The target is the Peptidase M15A C-terminal domain-containing protein from bacteria.

Target sequence: MLITDNFSLEELTRTATGLPNRPGKTETEKLLLTATYLLEPVRKKWGMIRVTSAFRSEAVNARVNGSGTSQHVKGEAADIVPVDADIDEVFGWIAKDGSICFGQAIREAKNGADWIHLSLPRINGPNQQRLVYDGRGYSPYV

Starting minibinder sequence: MSLIDELAEELEKAKSKDERFEVRHKYLLKIIKKSGINPKNLKLHYDEDELSEKKKKVAKKFNKELEKEIEKAIKKEAKKKKK

Computed backbone of the complex, before any changes:
Amino acid sequence: MLITDNFSLEELTRTATGLPNRPGKTETEKLLLTATYLLEPVRKKWGMIRVTSAFRSEAVNARVNGSGTSQHVKGEAADIVPVDADIDEVFGWIAKDGSICFGQAIREAKNGADWIHLSLPRINGPNQQRLVYDGRGYSPYV
Amino acid sequence: MSLIDELAEELEKAKSKDERFEVRHKYLLKIIKKSGINPKNLKLHYDEDELSEKKKKVAKKFNKELEKEIEKAIKKEAKKKKK
């Protein structure tokens, strides 16, 4: 089922872990917001993006060593890799242009993999926070 | 029945791109209102040269309703800071 014009629920719940990964009603509504406000605008500007992880059940999140407070568990976050564009150019635009309505944007690198993490801005949570993760720790994006 | 199930049913009944656009905006607003996500950051940006006249009306109505949600959130934040 397409939840937005270009993103399906199947794509947003895909997992390589082999574990059950089924969002509830609330998490599915949050995935609609995540796709609408985070994924569609990036795709419109930069072309095809691969969603490597969006919704994570608690079991999936634990398997991948996700934080206990991860917004992935709530359907409020996605990890993406641009298909045809340079990831650092895409991230720089996300961080600086002002078109993307994120809570956190994180340029992540770990174990030879590179991706962008985007999350929705919760009331009382991070808003327009920009970070870099280098596999060892987080630092502000400048 | 969830809001996503309702959205899916209304999209099946929609007969045009304009109707689908309107249905999507209706449910987007309903979801925003219950989401706990800060509405100040939930404005949609449209390429107005690409919108039909019907889509422009839908977008204008959506933005007016979103501004009401933003003002509600601002008032809630102001009340919390006084305590």

All structures and binding effects described here are computed predictions, not laboratory measurements.

## Step 1: Positions 35 and 37

Q: Does Ser35Trp+Ile37Met in the starting binder improve binding to the target?

A: No, predicted binding gets worse. The binder's Trp35 reaches target Thr26 and Glu29 but lacks serine's backbone hydrogen bond to Lys30. Binder Met37 touches only target Leu33, whereas isoleucine lies against Lys30, Glu76, Leu120, Pro121 and Arg122. Nearby backbone bonds to target Pro121 and Ile123 also disappear, suggesting a displaced binder loop.

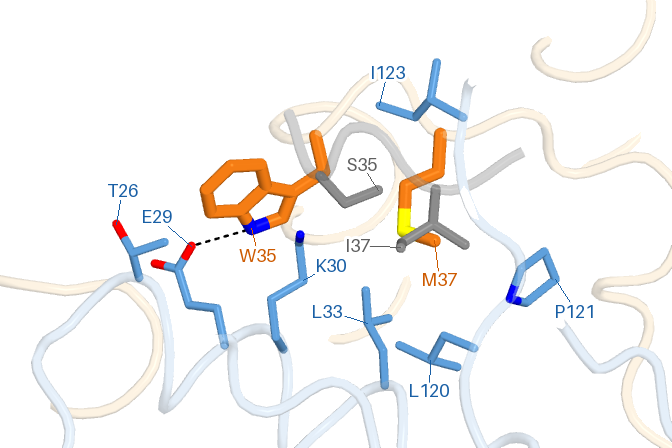
Ser35Trp+Ile37Met, with old side chains in gray, new ones in orange and target residues, including Glu29, Lys30 and Leu33, in blue. Throughout, dashed lines are the polar contacts of just the one model drawn; the discussion ignores those that don't recur across predictions.

## Step 2: Positions 36 and 38

Q: The Gly36Trp+Asn38Leu variant binds better than the running best: agree or disagree?

A: Disagree; it is predicted to bind far worse. The binder's loop residues Gly36 and Asn38 form backbone-to-backbone hydrogen bonds with target Ile123 and Pro121, respectively. Both vanish: the tryptophan only grazes the target, and the leucine rests on Ile123. Glycine and asparagine allow unusual backbone turns, which this loop may need.

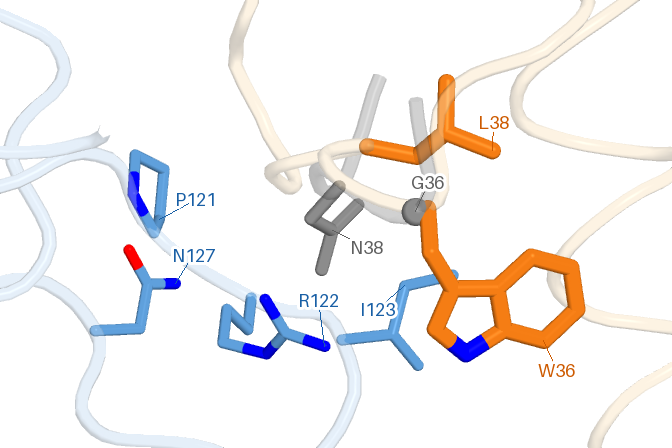
Gly36Trp+Asn38Leu beside target Pro121, Arg122 and Ile123.

## Step 3: Positions 31 and 34

Q: If the binder carried Ile31Arg+Lys34Asn, would its binding get stronger?

A: No, it is expected to weaken. In the binder's second helix, Ile31 sits against target Glu29, Leu32 and Leu33, while binder Lys34 forms a salt bridge with that glutamate. The asparagine makes no lasting contact. The arginine takes over the bridge but leaves target Leu32 and approaches the positively charged Lys30, probably a poor exchange.

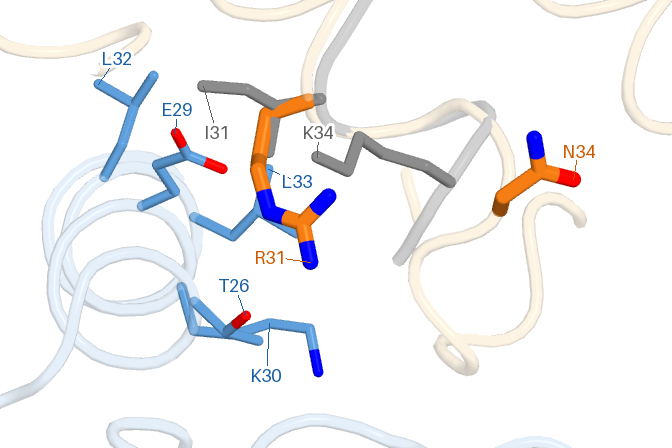
Ile31Arg+Lys34Asn near target Glu29, Lys30, Leu32 and Leu33.

## Step 4: Positions 4 and 43

Q: What is the net effect on binding of adding Ile4Leu+Lys43Met to the running best?

A: A predicted net loss. In the binder's first helix, Leu4 keeps isoleucine's contacts with target Thr28 and Leu32 but drops Glu29. Binder loop position 43 stays at the fringe with either side chain. Shape at position 4 may therefore matter, though the edits are not tested separately.

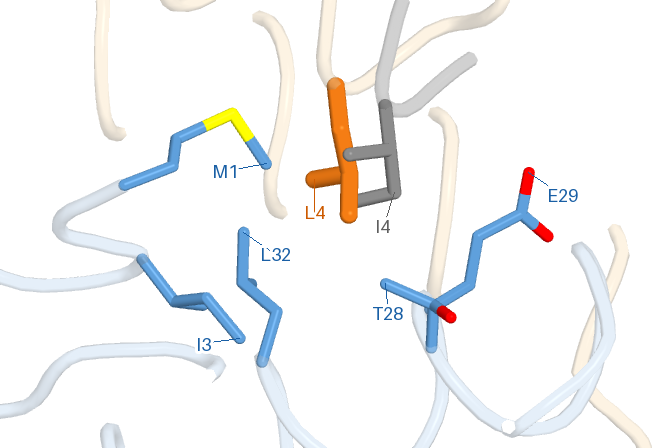
Ile4Leu with target Thr28, Glu29 and Leu32.

## Step 5: Position 3

Q: For binding to the target, is Leu3Gly an upgrade or a downgrade?

A: A predicted downgrade. The binder's Leu3 leans on target Glu29, which glycine hardly reaches. Removing the side chain sacrifices that packing, and glycine's flexibility may also loosen the start of the first helix.

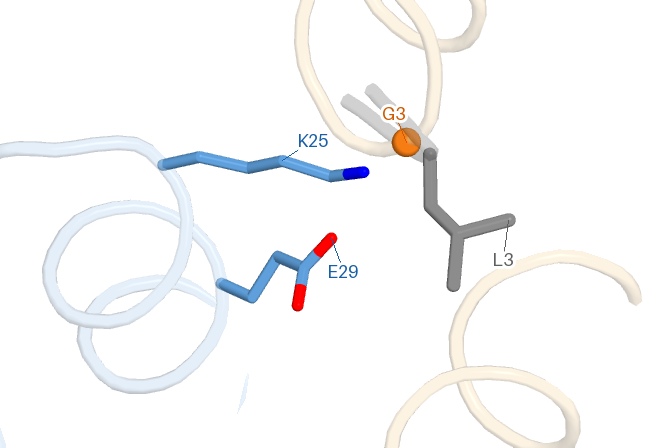
Leu3Gly near target Lys25 and Glu29.

## Step 6: Positions 1 and 43

Q: Does Met1Gln+Lys43Tyr improve binding to the target?

A: Yes, predicted binding improves, and this variant replaces the starting design as the running best. Before and after, binder position 1 only brushes target Lys25, and binder position 43 only skims target Tyr37 and Cys101. The contacts do not explain the gain.

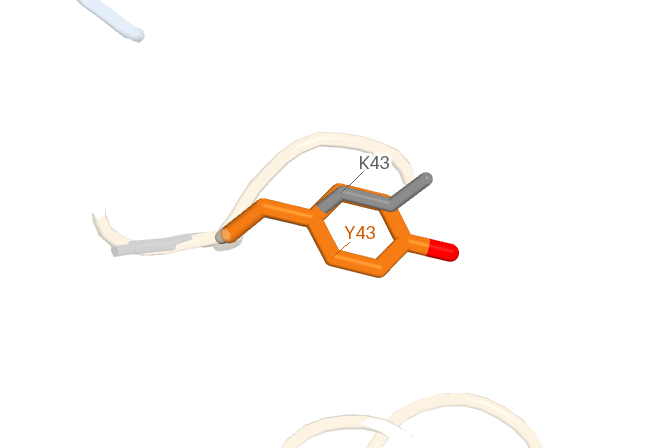
Lys43Tyr, with no target residue close enough to be drawn.

## Step 7: Positions 37 and 42

Q: The Ile37Met+Leu42Tyr variant binds better than the running best: agree or disagree?

A: Disagree; it is modelled as about equal, and neither edit is kept. Binder Met37 retains target Lys30 and gains Leu33 but leaves Glu76 and the Leu120 to Arg122 stretch. Further along the binder loop, Tyr42 preserves the backbone hydrogen bond to target Tyr37 and adds packing against Pro121. Gains and losses may cancel.

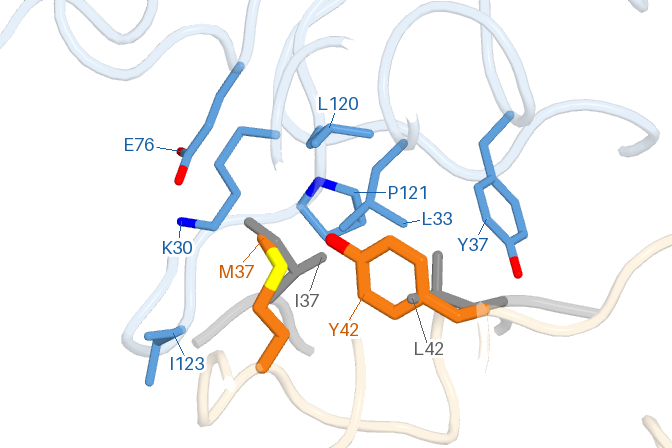
Ile37Met+Leu42Tyr with target Lys30, Leu33, Tyr37 and Pro121.

## Step 8: Positions 28 and 37

Q: If the binder carried Leu28Phe+Ile37Met, would its binding get stronger?

A: No, it is predicted to weaken sharply. In the binder's second helix, Phe28 keeps target Thr36 but exchanges Tyr37 for Leu32. Binder Met37 loses target Lys30 and Pro121. Since methionine also appears in the neutral variant of step 7, the bulky ring is a plausible culprit, but its effect is not isolated.

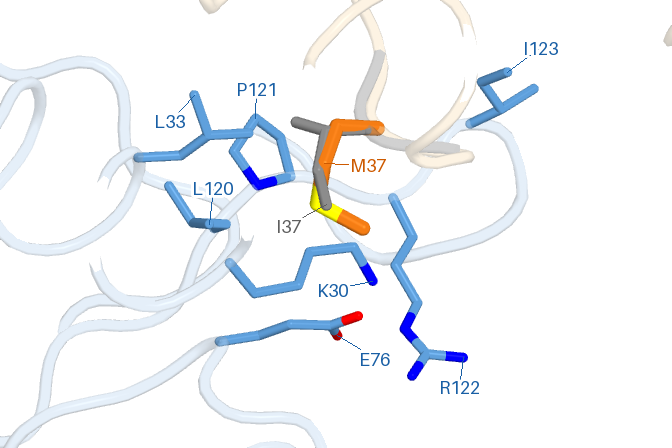
Ile37Met among target Lys30, Glu76, Leu120, Pro121 and Arg122.

## Step 9: Positions 41 and 43

Q: What is the net effect on binding of adding Asn41His+Tyr43Val to the running best?

A: A computed net gain, and both edits carry forward. The binder's loop residue Asn41 touches target Cys101, whereas histidine settles against Pro121 and Asn127 and hydrogen-bonds to the latter. Binder Val43 remains peripheral. A ring that both packs and hydrogen-bonds seems suited to this partly polar patch, though either edit could contribute.

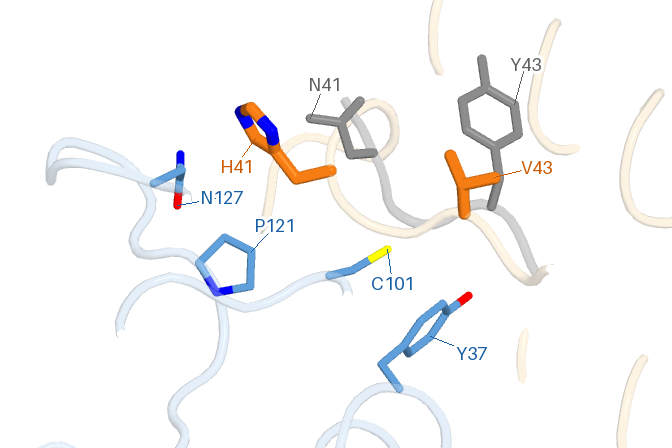
Asn41His+Tyr43Val with target Tyr37, Cys101, Pro121 and Asn127.

## Step 10: Position 28

Q: For binding to the target, is Leu28Arg an upgrade or a downgrade?

A: A downgrade in predicted binding. Binder Arg28 touches target Tyr37 as well as Thr36, which leucine already contacts. However, hydrogen bonds from binder Leu42 to target Tyr37 and from binder Arg24 to target Leu2 are lost. A long, charged side chain here may unsettle the surrounding interface.

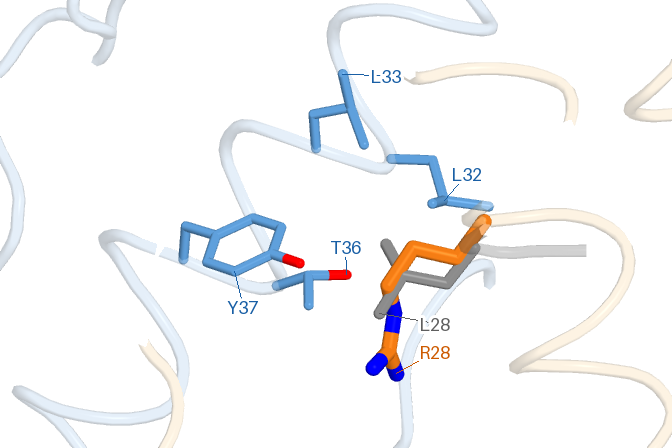
Leu28Arg facing target Leu32, Leu33, Thr36 and Tyr37.

## Step 11: Positions 4 and 24

Q: Does Ile4Thr+Arg24Tyr improve binding to the target?

A: No, modelled binding gets worse. The binder's smaller, more polar Thr4 loses the hydrophobic target residues Met1 and Leu32. In the second helix, binder Arg24 forms a salt bridge with target Asp5 and hydrogen bonds to the backbone of Leu2 and Ile3. Tyrosine gives these up for packing against target Leu32 and Thr36 and a hydrogen bond to Thr36, apparently too little compensation.

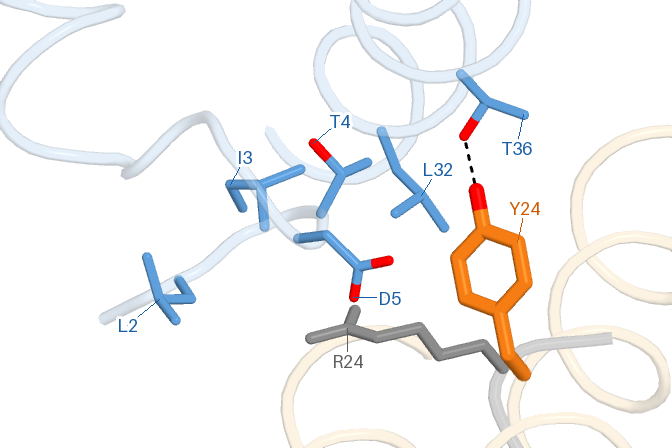
Arg24Tyr with target Leu2, Ile3, Asp5, Leu32 and Thr36.

## Step 12: Position 41

Q: The His41Val variant binds better than the running best: agree or disagree?

A: Disagree; it is predicted to bind worse. Binder Val41 still meets target Pro121 but loses both packing and hydrogen bonding with Asn127. This lone edit supports a role for histidine, probably through the reach and polar ring atoms that valine lacks.

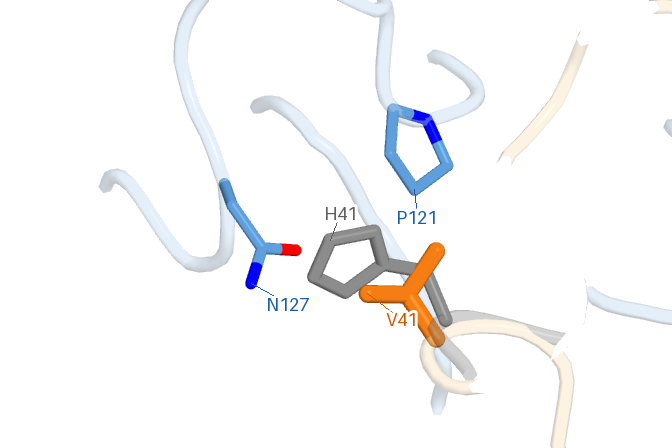
His41Val beside target Pro121 and Asn127.

## Step 13: Positions 3 and 50

Q: If the binder carried Leu3Met+Glu50Phe, would its binding get stronger?

A: No, it is expected to weaken instead. Binder Met3 makes fuller contact with target Glu29 than leucine now does. But the binder's loop residue Glu50 has formed a salt bridge with target Lys44 since step 9, and phenylalanine finds no stable partner. Losing that charge pair may outweigh the added packing.

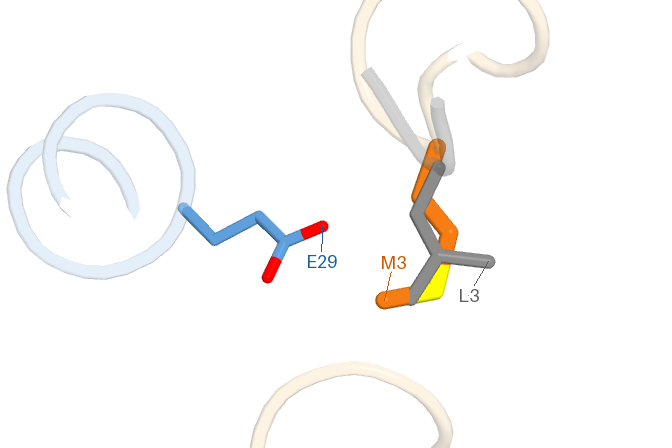
Leu3Met next to target Glu29.

## Step 14: Position 37

Q: What is the net effect on binding of adding Ile37Phe to the running best?

A: A predicted net gain, and the edit is kept. By this point binder Ile37 contacts only target Leu120 and Pro121. Phenylalanine leaves Pro121 but holds Leu120 and reaches Lys30, Leu33, Glu76 and Ile123. Its broad, rigid ring appears to fill the space between the target's helix and loops more fully.

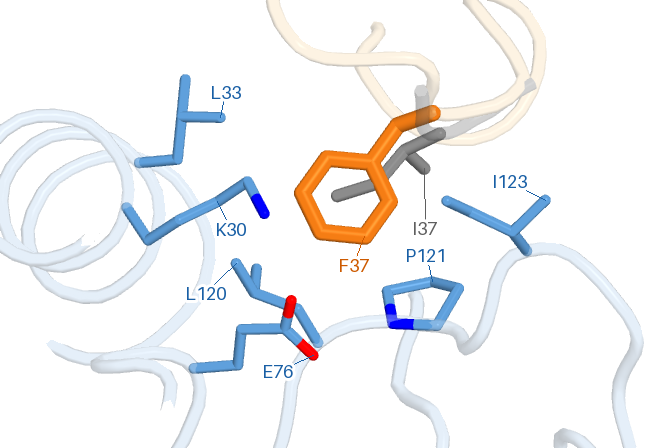
Ile37Phe among target Lys30, Leu33, Glu76, Leu120 and Ile123.

## Step 15: Positions 24 and 28

Q: For binding to the target, is Arg24Asn+Leu28His an upgrade or a downgrade?

A: A large predicted downgrade. The binder's short, neutral Asn24 loses arginine's entire hold on target Leu2 through Asp5. Binder His28 shifts from target Tyr37 to Leu32, as phenylalanine does in step 8. The binder's first helix also releases target Met1, so the grip on the target's N-terminus seems to fail broadly.

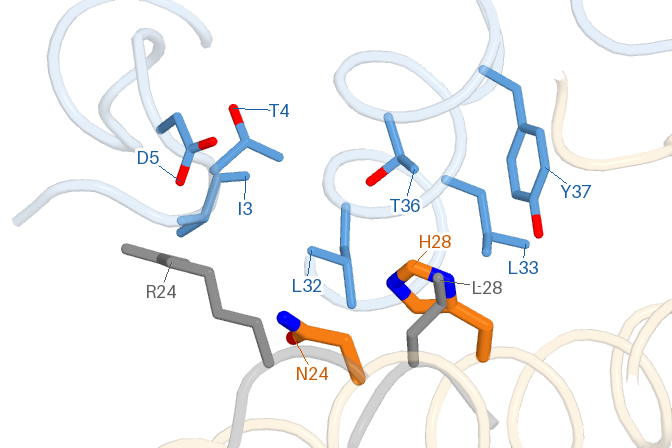
Arg24Asn+Leu28His with target Ile3, Asp5, Leu32, Thr36 and Tyr37.

## Step 16: Positions 4 and 44

Q: Does Ile4Val+Leu44Gln improve binding to the target?

A: No, predicted binding gets much worse. Binder Val4 swaps target Met1 for Ile3 and keeps its other partners. The binder's loop residue 44 still lies against target Tyr37, though polar glutamine may suit that ring less well than leucine. These modest contact changes do not fully explain so large a loss.

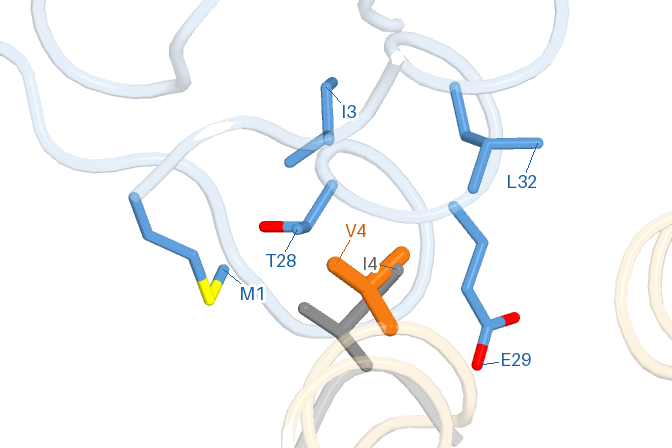
Ile4Val with target Met1, Ile3, Thr28, Glu29 and Leu32.

## The resulting design

The best design comes from step 14 and carries Met1Gln+Ile37Phe+Asn41His+Lys43Val. It is predicted to bind far better than the start, with a confidently modelled interface.

Final sequence: QSLIDELAEELEKAKSKDERFEVRHKYLLKIIKKSGFNPKHLVLHYDEDELSEKKKKVAKKFNKELEKEIEKAIKKEAKKKKK

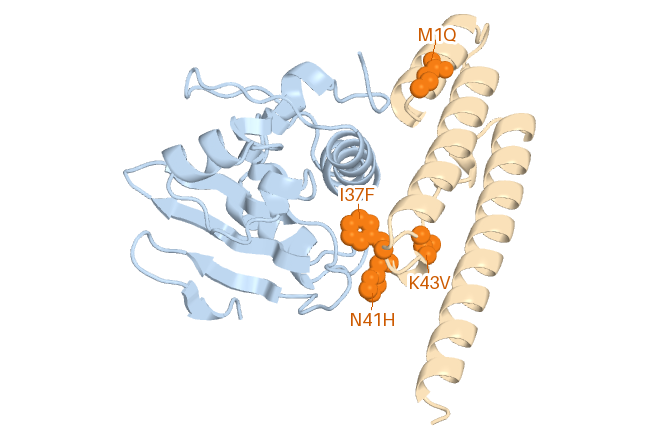
The final complex, with the target in pale blue, the binder in pale orange and side chains that differ from the start as orange spheres.

## What this target wants

On the binder's helices, the predictions favor aliphatic Ile4, Leu28 and Ile31 against the target's helical face from Thr28 to Tyr37. Complementary charges flank them: binder Arg24, Lys34 and Glu50 pair with target Asp5, Glu29 and Lys44, respectively.

In the binder's loop, they favor aromatic Phe37 near target Leu33 and Leu120, and histidine at 41 beside target Pro121, although its hydrogen bond to Asn127 is absent from the final model. Hydrophobic binder residues 42 and 44 cover target Tyr37.

Single edits argue against glycine at binder position 3, arginine at 28 and valine at 41. Less certainly, paired edits argue against rings at 28, polar replacements at 31 or 44, substitutes for Ile4, removal of the salt bridges, and bulky changes at 35, 36 and 38 that disturb the loop's backbone hydrogen bonds.